# Fitting a nanobody to an acidic and hydrophobic site on ribosome-binding factor A

A surface that mixes carboxylates with nonpolar side chains makes competing demands on a binder. Covering the nonpolar groups is favorable, but burying a carboxylate is costly unless it receives a hydrogen bond or a countercharge. The site on ribosome-binding factor A from Methylobacterium posed this problem, with several aspartates lying among phenylalanines and prolines.

Target sequence: MVDTEITPALKDAIETVIRQELGRFGIAQVEAIGTEDHDGDPVIRVLVHYSHADAEPDPKVASETITKLNDRLFELKEPRFAYISHDVPEVVRRRRGRP

Starting nanobody: QVQLVESGGGSVQAGGSLRLSCAASGTTLSRYAMGWFRQAPGKEREGVAALREAFGKTYYADSVKGRFTVSLDNAKNTVYLQMNSLKPEDTALYYCAAGFIHGSSALRTDGMNYWGQGTQVTVSA

Co-folded model of the target and the binder:
């Protein structure tokens, strides 16, 4: 009944999709965390850390990746939707203002 | 191949009611967040109502709260929009859509994956 957790198998499946769809942009790390949105709905937050400051996919690629990821989650009987945050390193060390 | 087909549009006088249907083929609607959107001439498409069946949650634009109700019939793989107390301002082309969108954000157009072709609703004074 506690469904905020991400099993290792689910995390592996998520990372596989992310690396298949976005790997060409240079990925340093993929994180997947179960959490809630602002309405209290359970969601999966996927954070993609890129290796290079100028390697962020355009909106079409990002949208297609979300679709493929959520199709995979449905295949695995996972009722939560995933959303993807893209983290691109900056030349001057400071945190981005938003996720 | 996923298809969404709207029906139930038409002309009605202000104060009247209509029920829109959106039947799906090639997929199961309960896997998505489902939304109803509308576009009046000269205006941008806007979210009207949304439903996330897996969590039993519905969301409505302020302009339609208390008048419109969204529901899903899993057996018929069809989502409905019951529209009561219709106003001339509700005149628009109504679309159903399905996507992987969280919460109240399902009222936004930019996250929907599949769209129907639309059904016209005209409300006369």
């Amino acid at each position: 009944m506690v469904d905020t957790e991400i099993t290792p198998a689910l995390k592996d499946a998520i990372e596989t999709v992310i690396r298949q769809e976005l790997g060409r942009f240079g990925i340093a790390q993929v994180e997947a965390i179960g959490t809630e949105d602002h309405d209290g709905d359970p969601v999966i937050r996927v954070l993609v850390h890129y290796s290079h400051a100028d390697a962020e996919p355009d909106p079409k690629v990002a949208s297609e990746t979300i679709t493929k990821l959520n199709d995979r989650l449905f295949e695995l009987k996972e009722p939560r939707f995933a959303y993807i945050s893209h983290d691109v390193p900056e030349v001057v060390r400071r945190r981005r203002g938003r996720p | 191949q996923v298809q969404l087909v709207e029906s139930g549009g038409g002309s009605v006088q202000a104060g009247g009611s209509l029920r829109l249907s959106c039947a799906a083929s090639g997929t199961t609607l309960s896997r998505y967040a489902m939304g109803w959107f509308r576009q009046a001439p000269g205006k941008e498409r806007e979210g009207v109502a949304a439903l996330r069946e897996a969590f039993g949650k519905t969301y409505y634009a302020d302009s339609v709260k208390g008048r419109f109700t969204v529901s899903l019939d899993n057996a018929k793989n069809t989502v409905y929009l019951q529209m009561n107390s219709l106003k001339p301002e509700d005149t628009a082309l109504y679309y159903c859509a399905a996507g992987f969108i969280h919460g109240s954000s399902a009222l936004r157009t930019d996250g929907m994956n599949y769209w129907g072709q639309g059904t016209q609703v005209t409300v006369s004074a």

All structures and outcomes here were computed, with binding effects estimated from models of the complex rather than measured. Numbering runs sequentially along each chain, without an antibody numbering scheme.

In the starting model, the binder's CDR1 loop reached the target's helical Asp71 and Phe74, and CDR2 met target Asp41, Pro42, Pro79 and Phe81. CDR3 stretched from target Thr67 and Asn70 to the Asp37–Asp39 segment. Each round made replacements in the binder and compared the variant with the current lead, the best design up to that point.

## Round 1

With leucine in place of Phe55 in CDR2, the modelled interface improved greatly, and this variant became the current lead. Phenylalanine had rested against target Pro42, whereas leucine reached both Pro42 and Pro79. Binder Ala54 also gained contact with Pro79, and binder Ala33 with target Phe81. The smaller, branched side chain probably let the loop settle closer while keeping a nonpolar face toward the prolines.

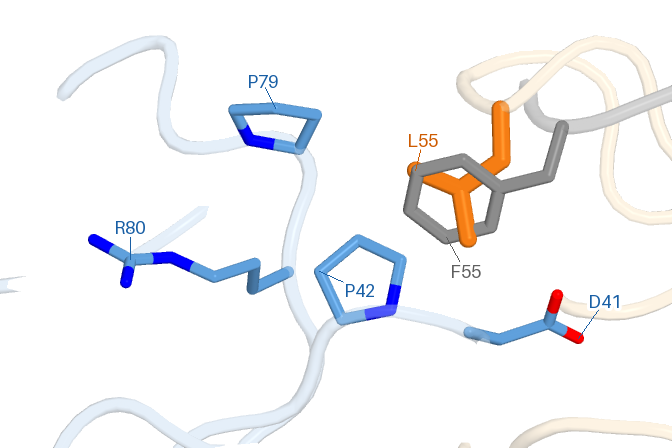
Leucine in place of Phe55 near target Asp41, Pro42, Pro79 and Arg80, with the old side chain gray, the new one orange and target residues blue. Here and below, any dashes link polar atoms that lie close in one sampled model; the discussion ignores those that don't recur across predictions.

## Round 2

Leucine in place of Tyr32, tyrosine in place of Phe100 and aspartate in place of Asn113 had a strongly negative predicted effect, and the lead stood. Phe100 had lain against target Thr67, Asn70 and Phe81, while the other positions were peripheral. The variant could not be placed reliably on the target, so its contacts offered no explanation.

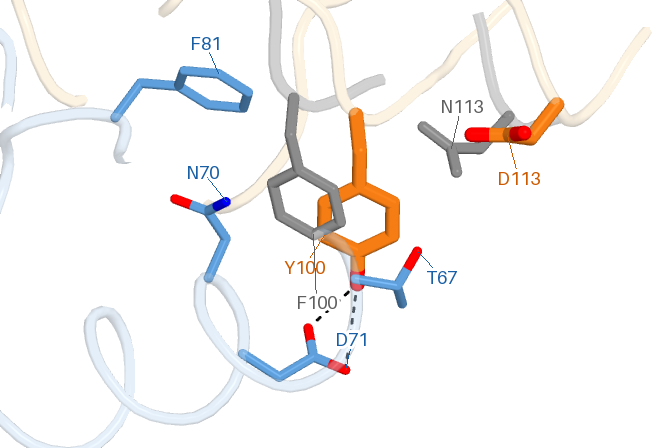
Tyrosine in place of Phe100 and aspartate in place of Asn113, with target Thr67, Asn70, Asp71 and Phe81.

## Round 3

CDR3 received tyrosine in place of Phe100, leucine in place of Ile101, phenylalanine in place of Ser104 and threonine in place of Arg108. The combination was predicted to be helpful, and all four were carried forward.

Tyr100 kept the old ring's contacts and added a hydrogen bond to target Asp71. Leu101 sat against target Phe81, which isoleucine had only grazed. These gains may have outweighed the loss of Ser104's hydrogen bonds to target Asp39, though no replacement was isolated. Position 108 made no lasting target contact before or after.

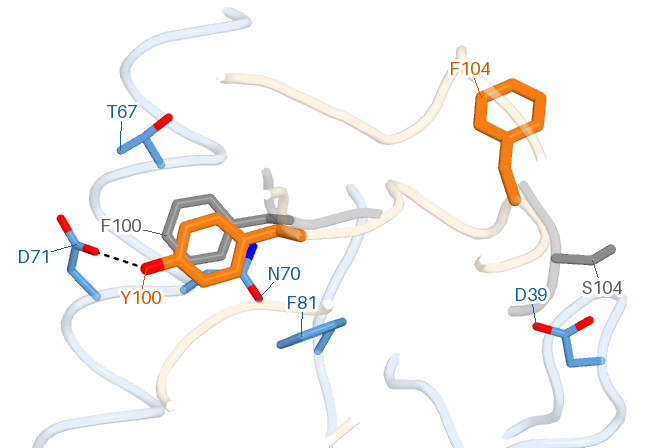
Tyrosine in place of Phe100 and phenylalanine in place of Ser104, with target Asp39, Thr67, Asn70, Asp71 and Phe81.

## Round 4

With asparagine in place of Leu55, the modelled interface deteriorated sharply, and leucine was kept. In the current lead it lay against target Asp41, near Pro79. Asparagine is similar in size but polar, so its failure to give a dependable complex suggested that nonpolar character mattered here.

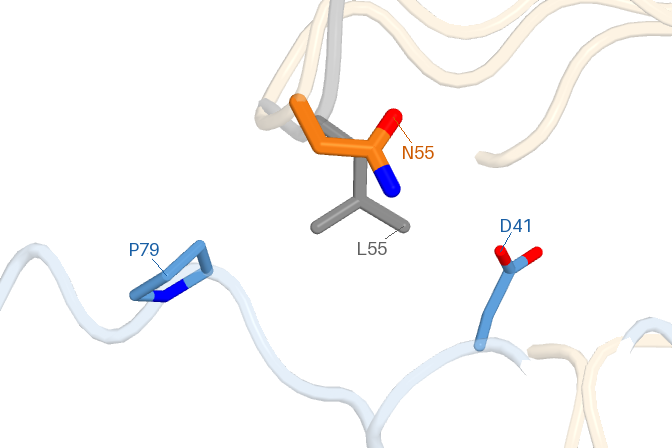
Asparagine in place of Leu55, overlaid on the earlier pose beside target Asp41 and Pro79.

## Round 5

Isoleucine in place of Arg31, valine in place of Ala54, leucine in place of Gly99 and histidine in place of Tyr100 were predicted to be very harmful and were discarded. Arg31 had formed a salt bridge with target Asp71 and leaned on Phe74. Isoleucine could not supply that charge, and the added bulk at positions 54 and 99 may have crowded target Pro79 and Phe81.

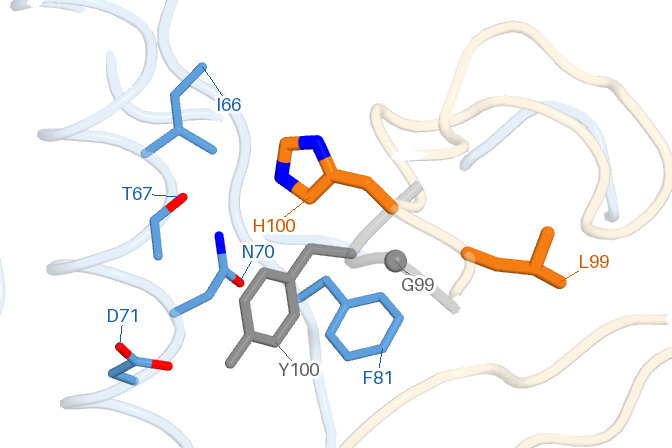
Histidine in place of Tyr100 and leucine in place of Gly99, overlaid on the earlier pose near target Thr67, Asn70, Asp71 and Phe81.

## Round 6

Arginine in place of Phe104 had a negative predicted effect, leaving the lead unchanged. Phenylalanine had only brushed target Asp37. Arginine hydrogen-bonded to target Asp39 through its backbone but formed no salt bridge. Binder His102 gained contacts with Asp37, while binder Leu55, Tyr59 and Leu101 lost nonpolar contact with target Asp41, Asp39 and Phe81, respectively. In this setting, the exchange was apparently a poor one.

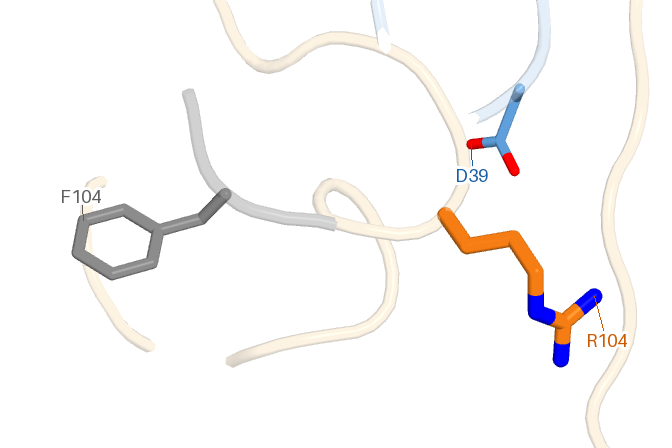
Arginine in place of Phe104 near target Asp39, with the old binder overlaid on the new pose.

## Round 7

The modelled interface deteriorated severely with tryptophan in place of Arg31, threonine in place of Tyr100 and arginine in place of Ala106. None was retained. Tryptophan could not reproduce the salt bridge to target Asp71, and threonine was probably too short to span target Thr67, Asn70 and Phe81. Ala106 had bonded to target Asp39 through its backbone, where arginine offered no obvious advantage.

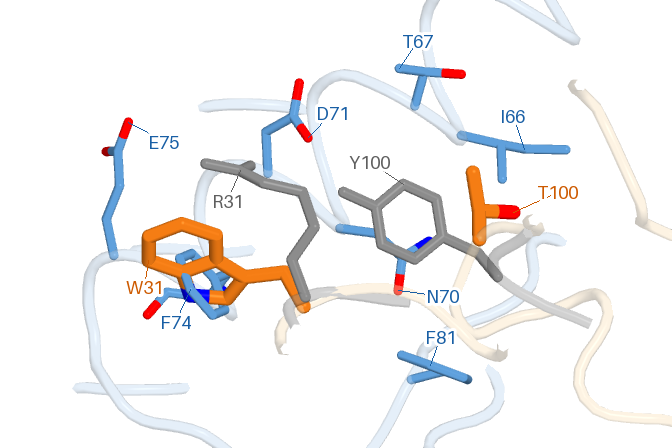
Threonine in place of Tyr100 and tryptophan in place of Arg31, overlaid on the earlier pose near target Thr67, Asn70, Asp71, Phe74 and Phe81.

## Round 8

Valine in place of Arg31, methionine in place of Ala54, serine in place of Leu55 and leucine in place of Tyr100 gave a strongly negative predicted effect, so the lead held. Both Arg31 and Tyr100 had bonded to target Asp71, and their nonpolar successors could not. Serine also removed most of the nonpolar surface at position 55. Any of these losses could have contributed.

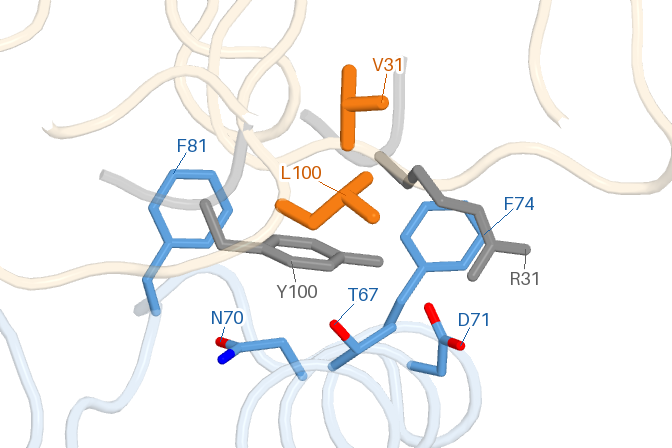
Leucine in place of Tyr100 and valine in place of Arg31, overlaid on the earlier pose near target Asn70, Asp71, Phe74 and Phe81.

## Round 9

Arginine in place of Ser30, proline in place of Arg52, phenylalanine in place of Leu55 and phenylalanine in place of Tyr100 were predicted to be highly harmful and were dropped. Arg52 had paired with target Asp37 and covered Phe81. Proline lacks both its charge and its reach, and may have distorted CDR2. The variant also undid the helpful replacement of round 1.

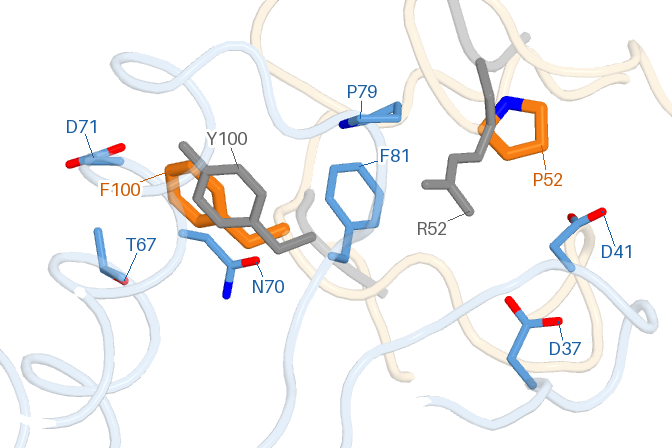
Phenylalanine in place of Tyr100 and proline in place of Arg52, overlaid on the earlier pose near target Asp37, Asp71 and Phe81.

## Round 10

With isoleucine in place of Arg52, asparagine in place of Lys57, serine in place of Leu101 and isoleucine in place of His102, the modelled interface deteriorated greatly. The lead was kept. The replacements removed the cations paired with target Asp37 and Asp41, shrank a contact with Phe81 and altered the residue facing Ile66. Their separate costs could not be distinguished.

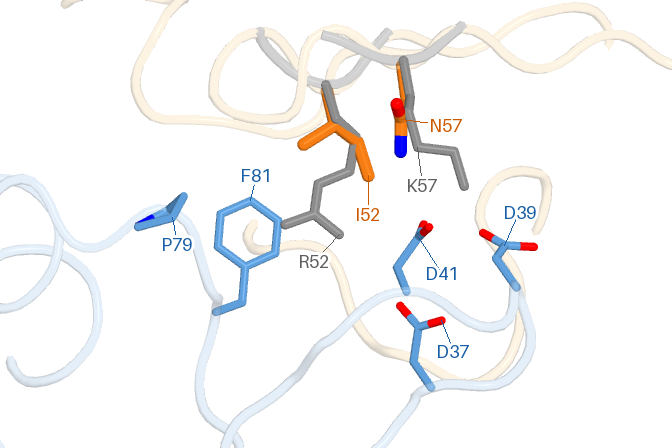
Asparagine in place of Lys57 and isoleucine in place of Arg52, overlaid on the earlier pose near target Asp37, Asp41 and Phe81.

## Round 11

Tyrosine in place of Arg52, arginine in place of Phe104 and aspartate in place of Asn113 had a positive predicted effect, and this variant became the current lead.

Tyr52 gave up the salt bridge to target Asp37 but stayed against Phe81 and hydrogen-bonded to the backbone of target Pro79 and Phe81. A ring bearing a hydroxyl suits such a mix of nonpolar surface and exposed peptide groups. Arg104 only skimmed target Asp37, His38 and Asp39, and Asp113 made no persistent contact.

Because Arg104 alone had been predicted to be harmful, Tyr52 was the likeliest source of the gain, although it was not tested separately. The acceptance of Asp113 here and Tyr100 earlier also cast suspicion on Leu32 in round 2.

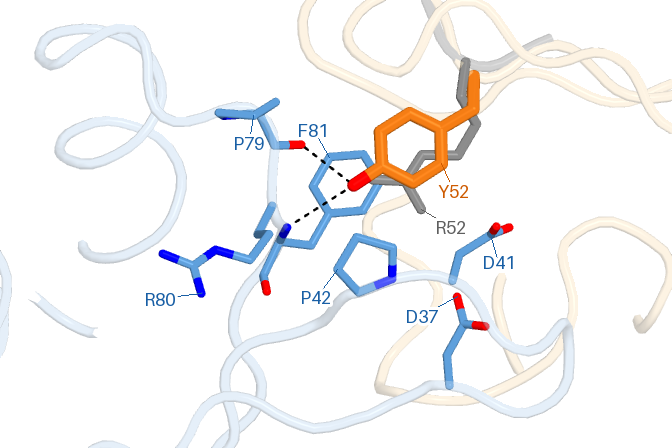
Tyrosine in place of Arg52, with target Asp37, Pro79, Arg80 and Phe81.

## Round 12

Glycine in place of Tyr52, isoleucine in place of Tyr59, phenylalanine in place of Tyr100 and tyrosine in place of His102 were predicted to be very harmful and were rejected. Glycine removed the side chain against target Phe81, and isoleucine could not replace Tyr59's hydrogen bond to target Asp41. Tyr100 no longer bonded to target Asp71 in the current lead, so losing its hydroxyl was a less obvious cause.

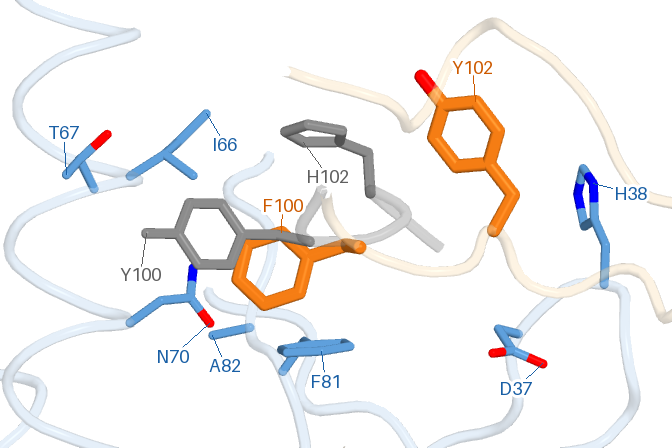
Phenylalanine in place of Tyr100 and tyrosine in place of His102, overlaid on the earlier pose near target Ile66, Thr67, Asn70 and Phe81.

## Round 13

Serine in place of Arg31, threonine in place of Leu55, glutamate in place of Gly103 and proline in place of Arg104 made the modelled interface deteriorate sharply. The lead stood. Gly103 had formed a backbone-to-backbone hydrogen bond with target His38. Glutamate added bulk and negative charge beside an acidic segment, and proline may have constrained the same loop. Serine also forfeited the salt bridge to target Asp71.

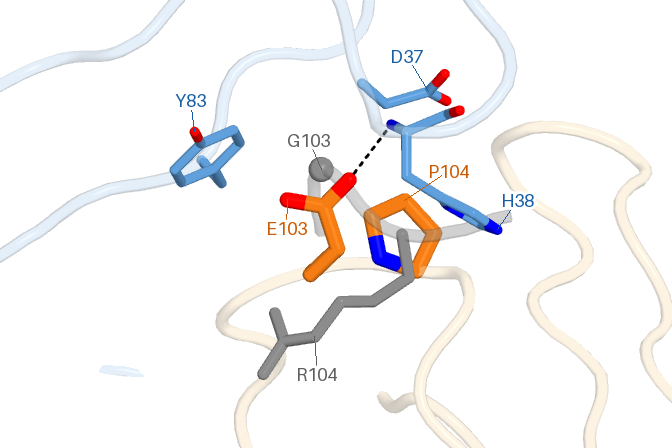
Glutamate in place of Gly103 and proline in place of Arg104, with target Asp37, His38 and Tyr83.

## Round 14

The predicted effect was strongly negative for threonine in place of Ser30, tryptophan in place of Tyr32, phenylalanine in place of Leu55 and aspartate in place of Ser105. All were discarded. Ser105 had hydrogen-bonded to target Asp39, which an aspartate would be expected to repel. Phenylalanine again displaced the leucine, which now touched target Asp41, Pro42 and Pro79.

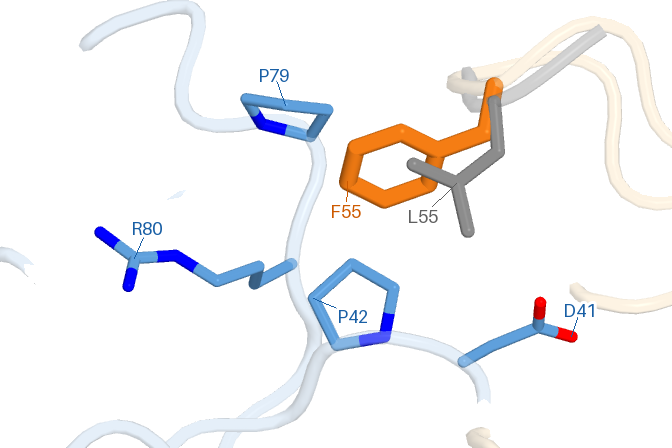
Phenylalanine in place of Leu55, overlaid on the earlier pose near target Asp41, Pro42, Pro79 and Arg80.

## Round 15

Glutamate in place of Tyr59, isoleucine in place of Leu101, serine in place of Gly103 and valine in place of Ser105 were predicted to be severely harmful, and the lead remained. Tyr59 had lain along target Asp39 and Asp41, where glutamate probably introduced repulsion. Valine lacked the hydroxyl that Ser105 had offered Asp39, and isoleucine had previously made only slight contact with target Phe81.

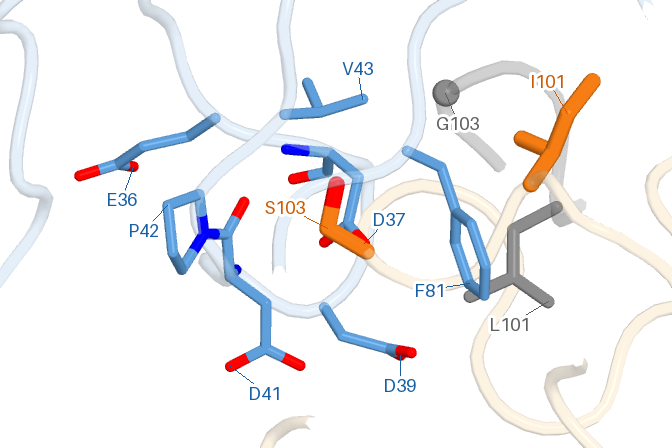
Serine in place of Gly103 and isoleucine in place of Leu101, overlaid on the earlier pose near target Asp37, Asp39 and Phe81.

## Round 16

With histidine in place of Lys57, the modelled interface deteriorated greatly, and lysine stayed. It had lain along target Asp41 and formed a salt bridge with it. Histidine is shorter and mostly uncharged at neutral pH. This lone replacement left no trustworthy model of the complex, suggesting that lysine's charge, reach or both were important.

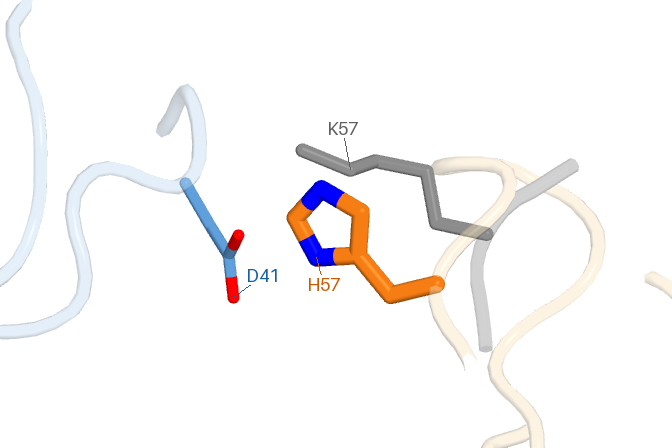
Histidine in place of Lys57 beside target Asp41.

## Round 17

Tyrosine in place of Ser30, proline in place of Ala33 and phenylalanine in place of Tyr59 had a large negative predicted effect and were not kept. Phenylalanine preserved the ring but removed the hydroxyl that had bonded to target Asp41. Proline may equally have disturbed Ala33's fit against target Phe81, so the hydroxyl's own value remained uncertain.

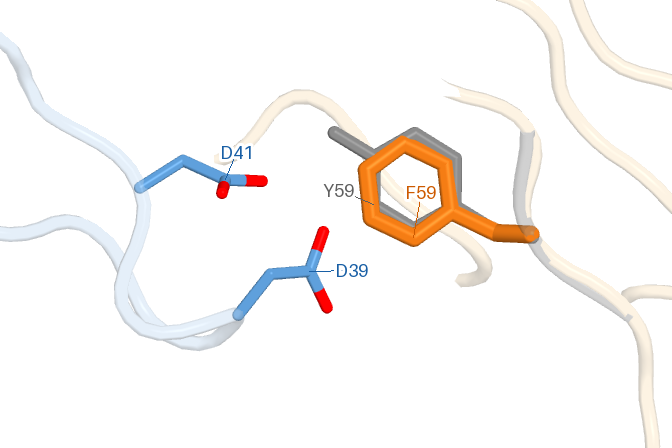
Phenylalanine in place of Tyr59, overlaid on the earlier pose beside target Asp39 and Asp41.

## Round 18

Histidine in place of Tyr52, methionine in place of Leu55 and tyrosine in place of Leu101 were predicted to be very harmful, leaving the lead intact. Histidine may have been too short for Tyr52's bonds to the target backbone. Methionine and tyrosine offered nonpolar surface, but perhaps in the wrong shapes for the target's prolines and Phe81.

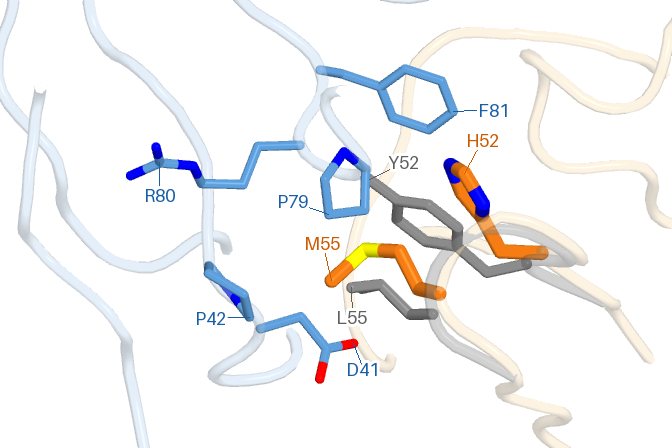
Methionine in place of Leu55 and histidine in place of Tyr52, overlaid on the earlier pose near target Asp41, Pro42, Pro79 and Phe81.

## What the predictions favor

The best design overall came from round 11, with a confidently modelled interface that was much improved over the start. It differed from the starting nanobody at Tyr52, Leu55, Tyr100, Leu101, Arg104, Thr108 and Asp113.

Final nanobody: QVQLVESGGGSVQAGGSLRLSCAASGTTLSRYAMGWFRQAPGKEREGVAALYEALGKTYYADSVKGRFTVSLDNAKNTVYLQMNSLKPEDTALYYCAAGYLHGRSALTTDGMDYWGQGTQVTVSA

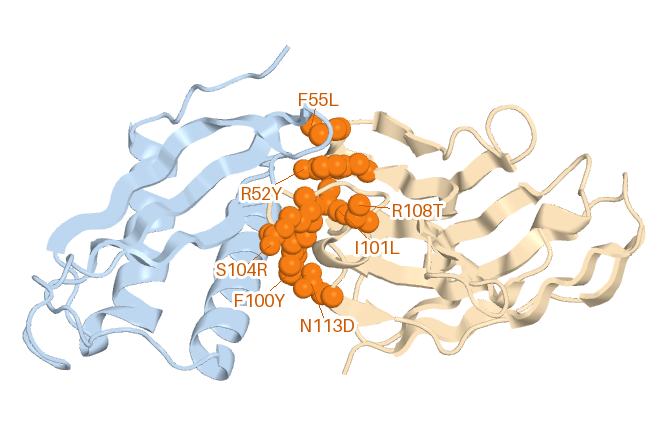
The whole final complex, with the target pale blue, the binder pale orange and side chains that differ from the start as orange spheres.

The predictions favored surrounding target Phe81 with nonpolar surface, supplied by binder Ala33, Tyr52, Tyr100 and Leu101. Tyr52 also satisfied nearby target backbone groups, while the ring at position 100 extended to target Thr67 and Asn70, and binder His102 met target Ile66. Against the target's prolines, the models favored a small alanine at position 54 and leucine at 55.

The acidic residues called for well-placed partners: binder Lys57 and Tyr59 for target Asp41, Arg31 for target Asp71, and the Ser105 hydroxyl and Ala106 backbone for target Asp39. Binder Gly103 paired with the backbone of target His38. Positive charge was not enough by itself, as arginine at position 104 showed.

Single replacements gave the firmest evidence, favoring Leu55 over phenylalanine or asparagine and Lys57 over histidine. Combined replacements argued more tentatively against removing Arg31, shrinking the rings at positions 52 and 100, introducing prolines into the contact loops, or placing carboxylates opposite the target's aspartates.